A minibinder against the HTH-type transcriptional regulator SinR

The target is SinR from Brevundimonas: MSNEPTPADLFTAAVGDRVREWREAVNQSRAELAGSAGISVGYLGKIERGKAAATITTIQAIAVALGASVSELLDVEGEGLGLAAKTASKPSDA

The starting design is an 89-residue minibinder: MSLEEEAKELLEEFKEVLEELEKLVAGKEVSDEVKELIENGKKIIRSVIRDEEENGEELEDEDLKDIIKAFRAYIKKMKREIRKILASS

Structure prediction before any mutation:
Amino acid sequence: MSNEPTPADLFTAAVGDRVREWREAVNQSRAELAGSAGISVGYLGKIERGKAAATITTIQAIAVALGASVSELLDVEGEGLGLAAKTASKPSDA
Amino acid sequence: MSLEEEAKELLEEFKEVLEELEKLVAGKEVSDEVKELIENGKKIIRSVIRDEEENGEELEDEDLKDIIKAFRAYIKKMKREIRKILASS
């Protein structure tokens, strides 16, 4: 079977990066965020590393714990959904 | 000492200090801040223990380093609150 990342894999990784970015921006540890969101530290770590696809309810719990909206956490245009969002932003990208 | 051994030792210290703080506040009026510190400490313990009990897999070094740093900071905060309580009695 293919070992290449799928669009879903890329989206999963981009969301994980976004969660980590928000967590670091509010100066929380993984242990603190995991505790607040009611999930295990290992599960949060896998989410951030793109190795687990968070459920919708987990994303909501993480958003609440971070003081972010779900839309802010899922704002991953151009990072894991292909390039459609990037082309809408700037045509001058080299 | 391995990161796993260090994290386990800190988890035990975290539990001990949390228990000490809980005992000191038992039956007393304490600020909401101290109450939240105790409740959040319990949540952190649960999130770490859940990995050990539910997954059976070792935490990655990245996770262990984060846990170690977080526990040290939190233990320090709890000890500071313990000292404040003892100084006021």

The site on SinR runs from S29 to R49: a helix beginning at R30, a turn through G38, I39 and S40, and another helix beginning at V41. Helix 2 of the binder lies across the turn and the flanking helices, while helix 3 and the loop before it present acidic residues to the target's R30, K46 and R49. All structures and changes in binding described here are computed, and none has been measured. Each variant is made from the baseline, the best design so far, and compared with it.

S47K/R50Y/D66L is expected to hurt binding badly. In the baseline, the binder's S47 sits against the target's A34, R50 hydrogen-bonds to the backbone of G38, and D66 to the backbone of R30 and A31. The variant cannot be placed reliably on SinR, and the blame cannot be divided among its substitutions.

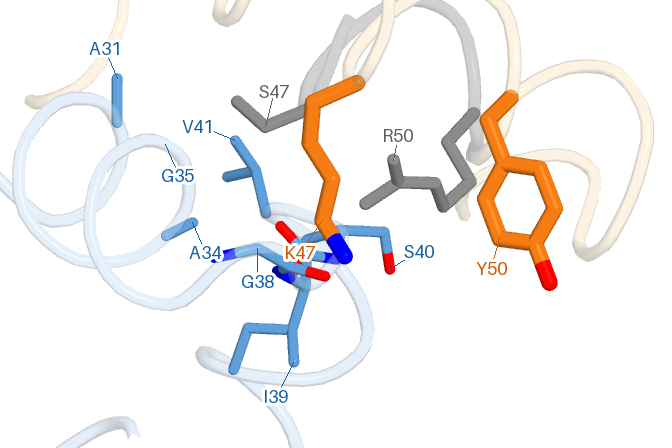
S47K and R50Y overlaid on the baseline pose near target A34, G38 and S40, with old side chains gray, new ones orange and target residues blue. Here and below, any dashes link polar atoms that lie close in one sampled model; only those that persist from model to model count as bonds in the text.

K43R/S47D/D66M is also expected to do great harm. The binder's K43 originally rests on the target's G35, but the variant has no dependable binding mode. A charge beside the target's A34 or the loss of the D66 hydrogen bonds could each contribute.

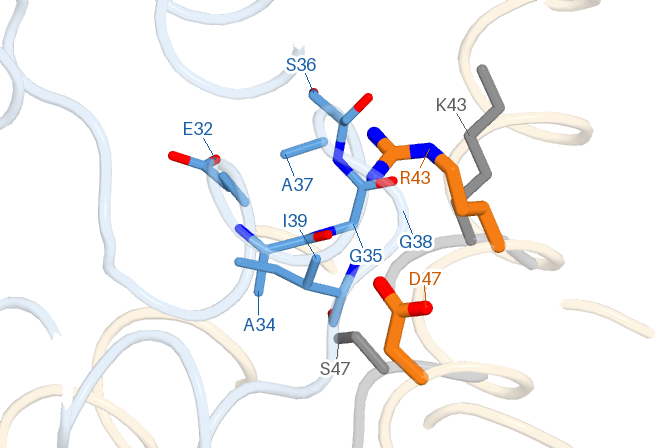
S47D and K43R on the baseline pose, beside target E32, A34 and G35.

R50Q/D66Q is expected to hurt. Glutamine is polar, but it removes the charges from binder residues that hydrogen-bond to the target's backbone at G38, R30 and A31. The modelled complex is too uncertain to show what the amides do instead.

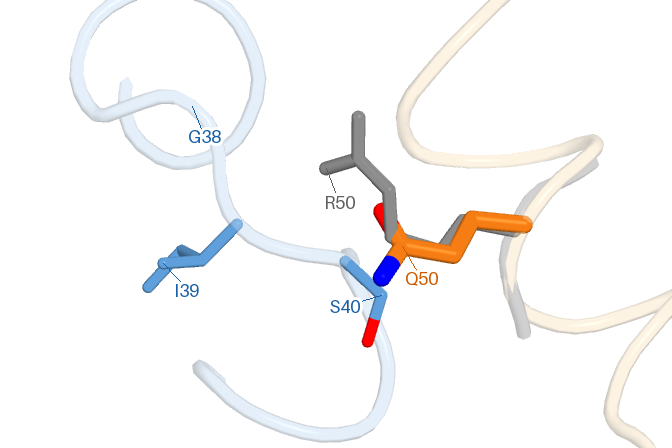
R50Q beside target G38, I39 and S40.

D66N alone is expected to hurt as well, and leaves the binder's placement uncertain. Aspartate here meets the target's R30 and A31 at the start of a helix, where exposed backbone NH groups and the helix dipole favor a negative charge. Asparagine has nearly the same shape, so the carboxylate itself probably matters.

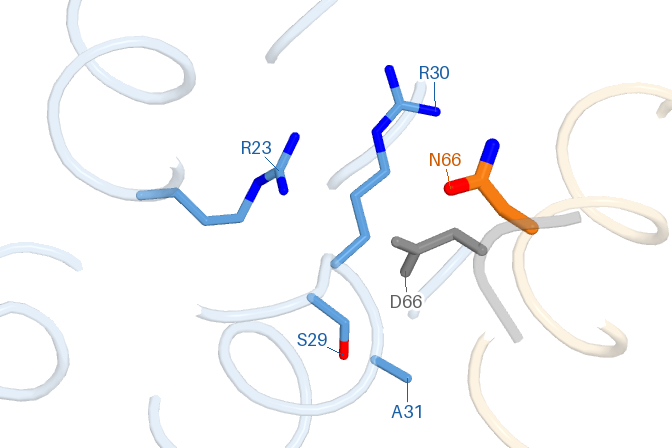
D66N with target S29, R30 and A31.

D51A/D66N/R72K is expected to hurt severely, and yields no trustworthy complex. Besides repeating D66N, it removes the side chain with which the binder's D51 hydrogen-bonds to the target's S40 and the backbone of V41 and G42. The binder's R72 has no steady target contact, though its share cannot be separated from that of D51A.

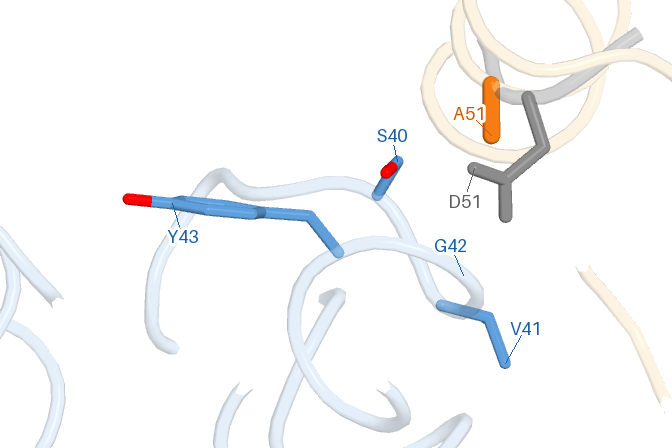
D51A on the baseline pose, near target S40, V41 and G42.

With D63P, binding is expected to suffer greatly. The binder's D63 forms a salt bridge with the target's R49. Proline removes that charge and may also distort helix 3, either of which could explain why the variant finds no settled position.

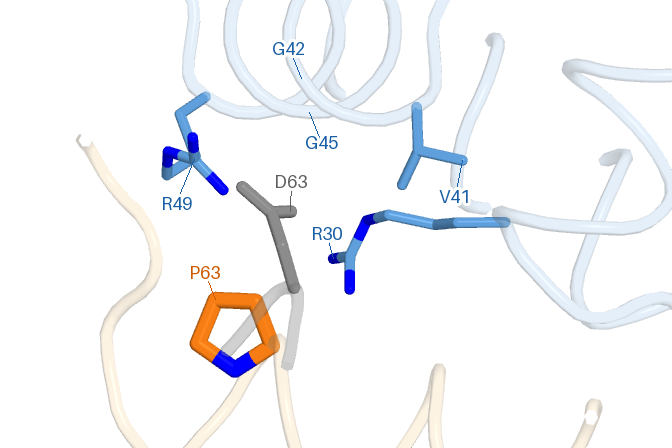
D63P on the baseline pose, near target R30 and R49.

S47A is expected to help, and it becomes the baseline. Like serine, alanine lies against the target's A34 and keeps a backbone-to-backbone hydrogen bond with V41. These unchanged contacts do not explain the gain, but alanine favors helices and may avoid burying a hydroxyl that has no partner.

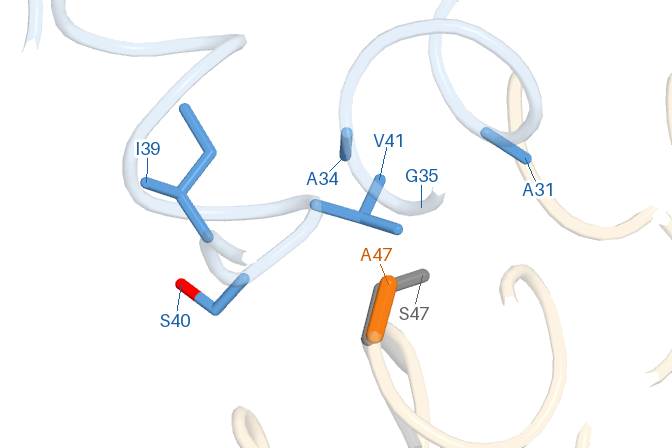
S47A among target A34, G35 and V41.

V48M is expected to hurt considerably. The binder's V48 only grazes the target's V41, whereas methionine packs against it, and the backbone hydrogen bond between the binder's A47 and V41 disappears. The longer side chain seems to buy its extra contact by pushing the main chains apart.

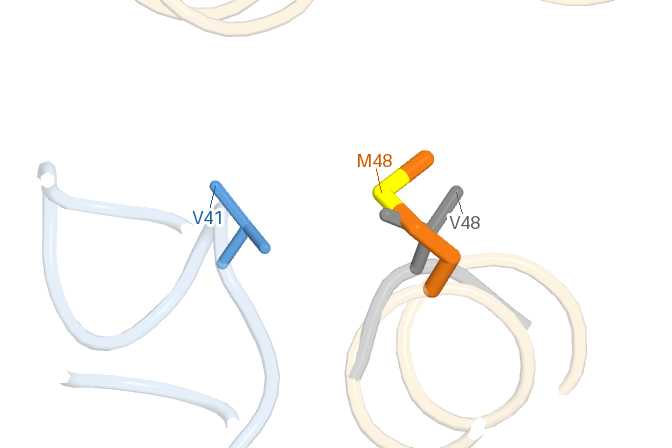
V48M next to target V41.

E58Q/D63N/Y74W is expected to do serious harm. In this baseline the binder's E58 pairs with the target's K46, D63 pairs with R30 and R49, and Y74 just brushes E32. No reliable arrangement emerges for the variant. Neutralizing acids that face a basic patch is a plausible cause, although the bulkier tryptophan may contribute.

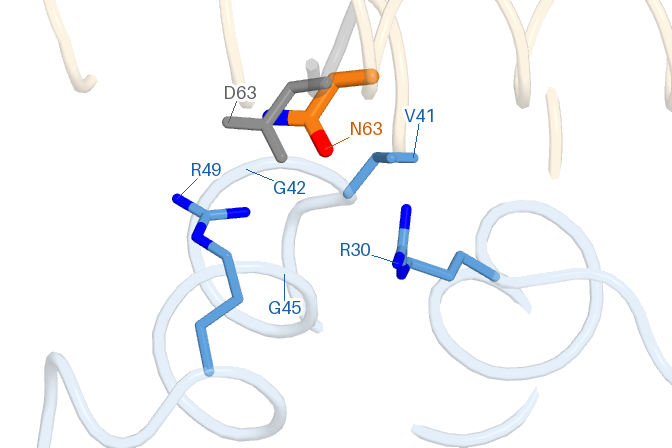
D63N with target R30 and R49.

E57D/E60P/A70T is expected to help a great deal, and all three substitutions are carried forward. On binder helix 3, A70 scarcely reaches the target's S29 and A31, while threonine hydrogen-bonds to S29 and packs against A31. Its hydroxyl and methyl suit these small polar and nonpolar neighbors. In the binder's loop, position 57 has no steady contact before or after, and proline at 60 gives up a salt bridge to the target's R49, perhaps stiffening the loop in return. Threonine offers the most visible explanation, but no variant isolates it.

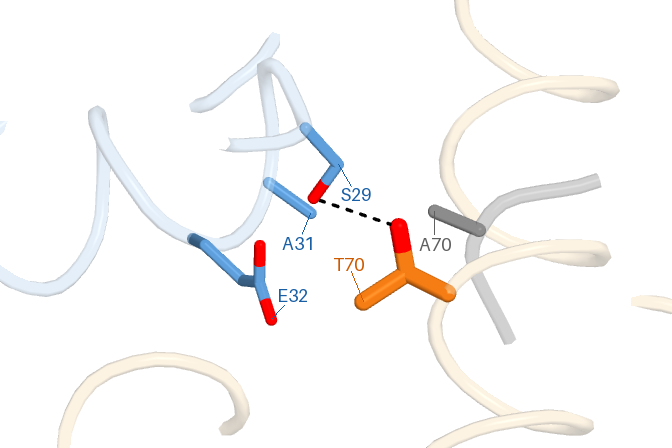
A70T beside target S29, A31 and E32.

E62W/D66S is expected to hurt badly. The binder's E62 forms salt bridges with the target's R30 and R49, which tryptophan only skims. Serine at 66 hardly reaches R30 and loses the hydrogen bonds to the backbone of R30 and A31. The binder's T70 gains packing on the target's S29, apparently too little to compensate.

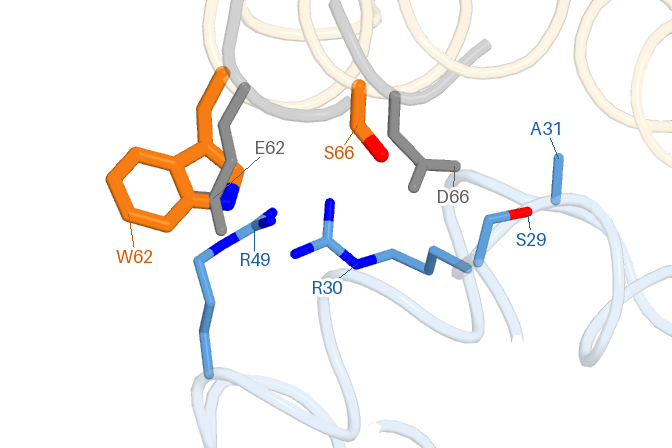
E62W and D66S with target S29, R30, A31 and R49.

For A47F/D51V/P60E, the expected harm is again large, and the binder cannot be positioned with any certainty. Phenylalanine is probably too big where the binder's backbone meets the target's V41, and valine cannot make the side-chain hydrogen bonds of D51. Any effect of restoring the loop glutamate is hidden among these changes.

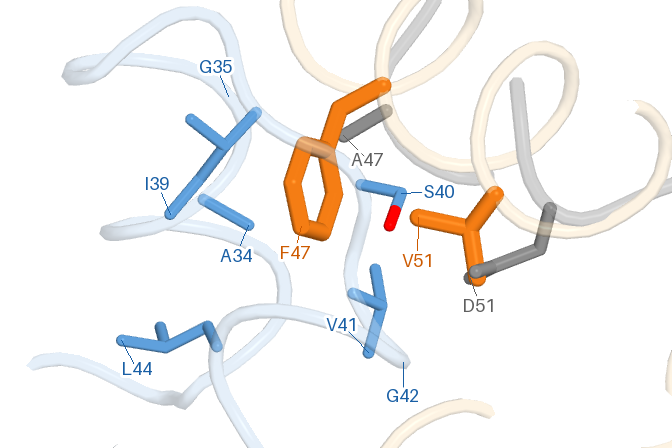
A47F and D51V on the baseline pose, near target A34, S40, V41 and G42.

E62L by itself is expected to hurt greatly. Leucine could in principle pack along the target's R30 as glutamate does, but it cannot form salt bridges with R30 and R49. The variant has no well-defined complex, which suggests that charge matters more than packing here.

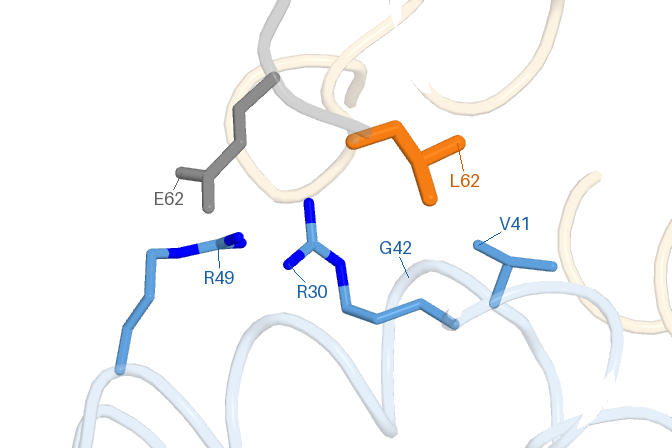
E62L on the baseline pose, near target R30 and R49.

D66E is expected to hurt substantially, although the charge is conserved. Glutamate still lies against the target's R30 and hydrogen-bonds to its backbone, but loses the bond to A31 and the packing on S29. The binder's E62 also stops packing against R30. The extra methylene appears to carry the carboxylate out of register with the end of the target helix.

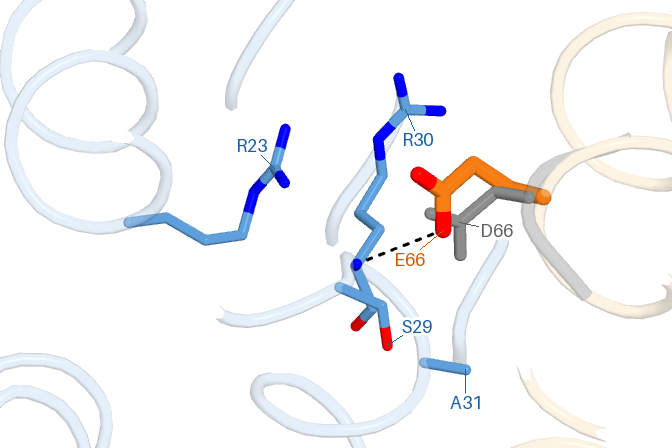
D66E beside target S29, R30 and A31.

D51G/E62D is expected to make little difference, and the baseline stays. Glycine gives up the hydrogen bonds to the target's S40, V41 and G42. Aspartate at binder position 62 keeps the salt bridge and its own backbone's hydrogen bond to R30, but loses R49. Unless the substitutions offset each other, D51 is more dispensable than its contacts imply, and a shorter acid will serve at 62.

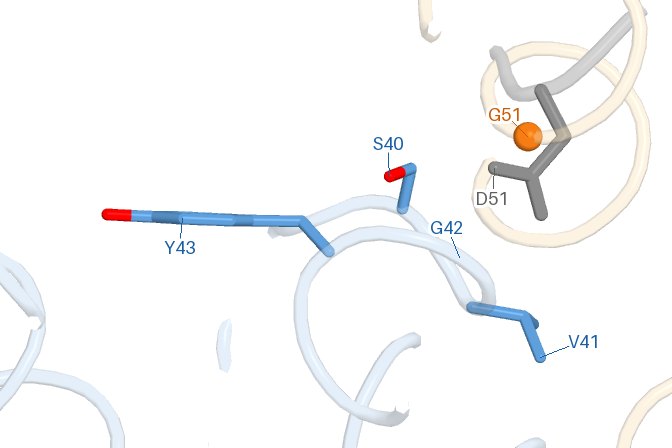
D51G with target S40, V41 and G42.

E62F is expected to do great harm, with no credible placement on SinR. An aromatic ring can stack on arginine, but here it seems no replacement for a carboxylate paired with the target's R30 and R49.

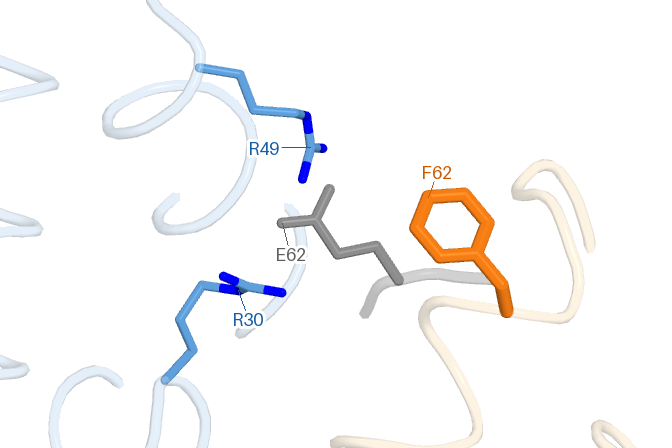
E62F on the baseline pose, with target R30 and R49.

D51S/A73R is expected to help, and the pair joins the baseline. Serine at binder position 51 loses the hydrogen bond to the target's S40 and the packing around it, but keeps the bonds to the backbone of V41 and G42, as suits a good helix-capping residue. The binder's A73 has no steady contact, whereas arginine reaches the target's E32 to form a salt bridge. The gain could come from either substitution or both.

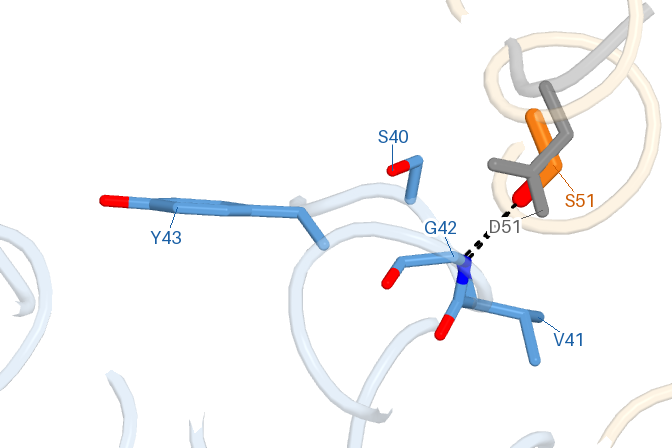
D51S beside target S40, V41 and G42.

I44V/E62I is expected to hurt severely, leaving the binding mode unresolved. Valine shortens a binder side chain that rests on the target's A31 and E32, and isoleucine removes the acid facing R30 and R49. The result matches the other nonpolar replacements of E62, so it says little about I44V.

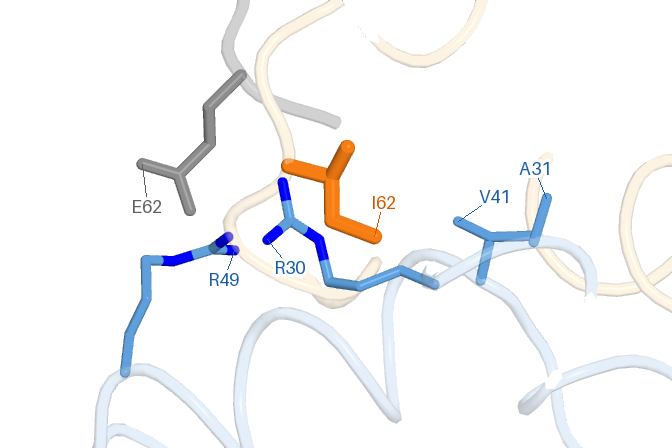
E62I on the baseline pose, near target R30 and R49.

The best design overall carries S47A/D51S/E57D/E60P/A70T/A73R and is predicted to bind far better than the start, with a confidently modelled interface: MSLEEEAKELLEEFKEVLEELEKLVAGKEVSDEVKELIENGKKIIRAVIRSEEENGDELPDEDLKDIIKTFRRYIKKMKREIRKILASS

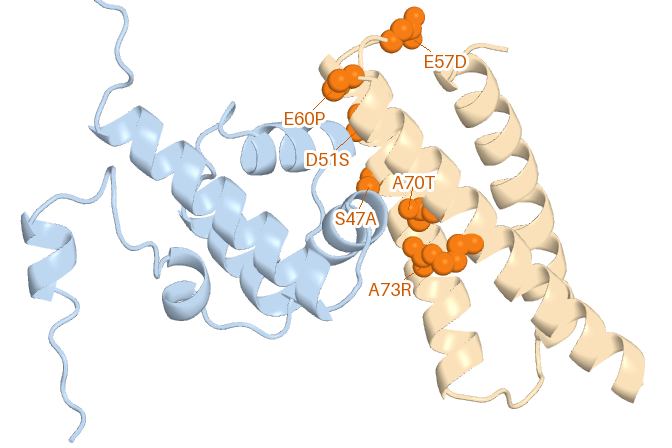
The final complex, with the target pale blue, the binder pale orange and side chains that differ from the start as orange spheres.

The predictions favor a binder that satisfies the exposed backbone at the start of each target helix in the site and complements the nearby charges. On binder helix 3, that means aspartate at 66 for the backbone of the target's R30 and A31, and acids at 62 and 63 facing R30 and R49. Threonine at 70, against the target's S29 and A31, and arginine at 73, paired with E32, belong to favored combinations, as does proline at 60 in the loop. In the final model the binder's I67 also packs against V41, and its Y74 hydrogen-bonds to E32.

On binder helix 2, the predictions favor a close approach: alanine at 47, valine over methionine at 48, and a small residue at 51, where serine bonds to the backbone of the target's V41 and G42. The binder's K43, I44 and R50 keep their contacts, but none is tested alone. The changes to avoid are added bulk near the target's V41, nonpolar residues at binder position 62, proline at 63, and even conservative replacements of D66.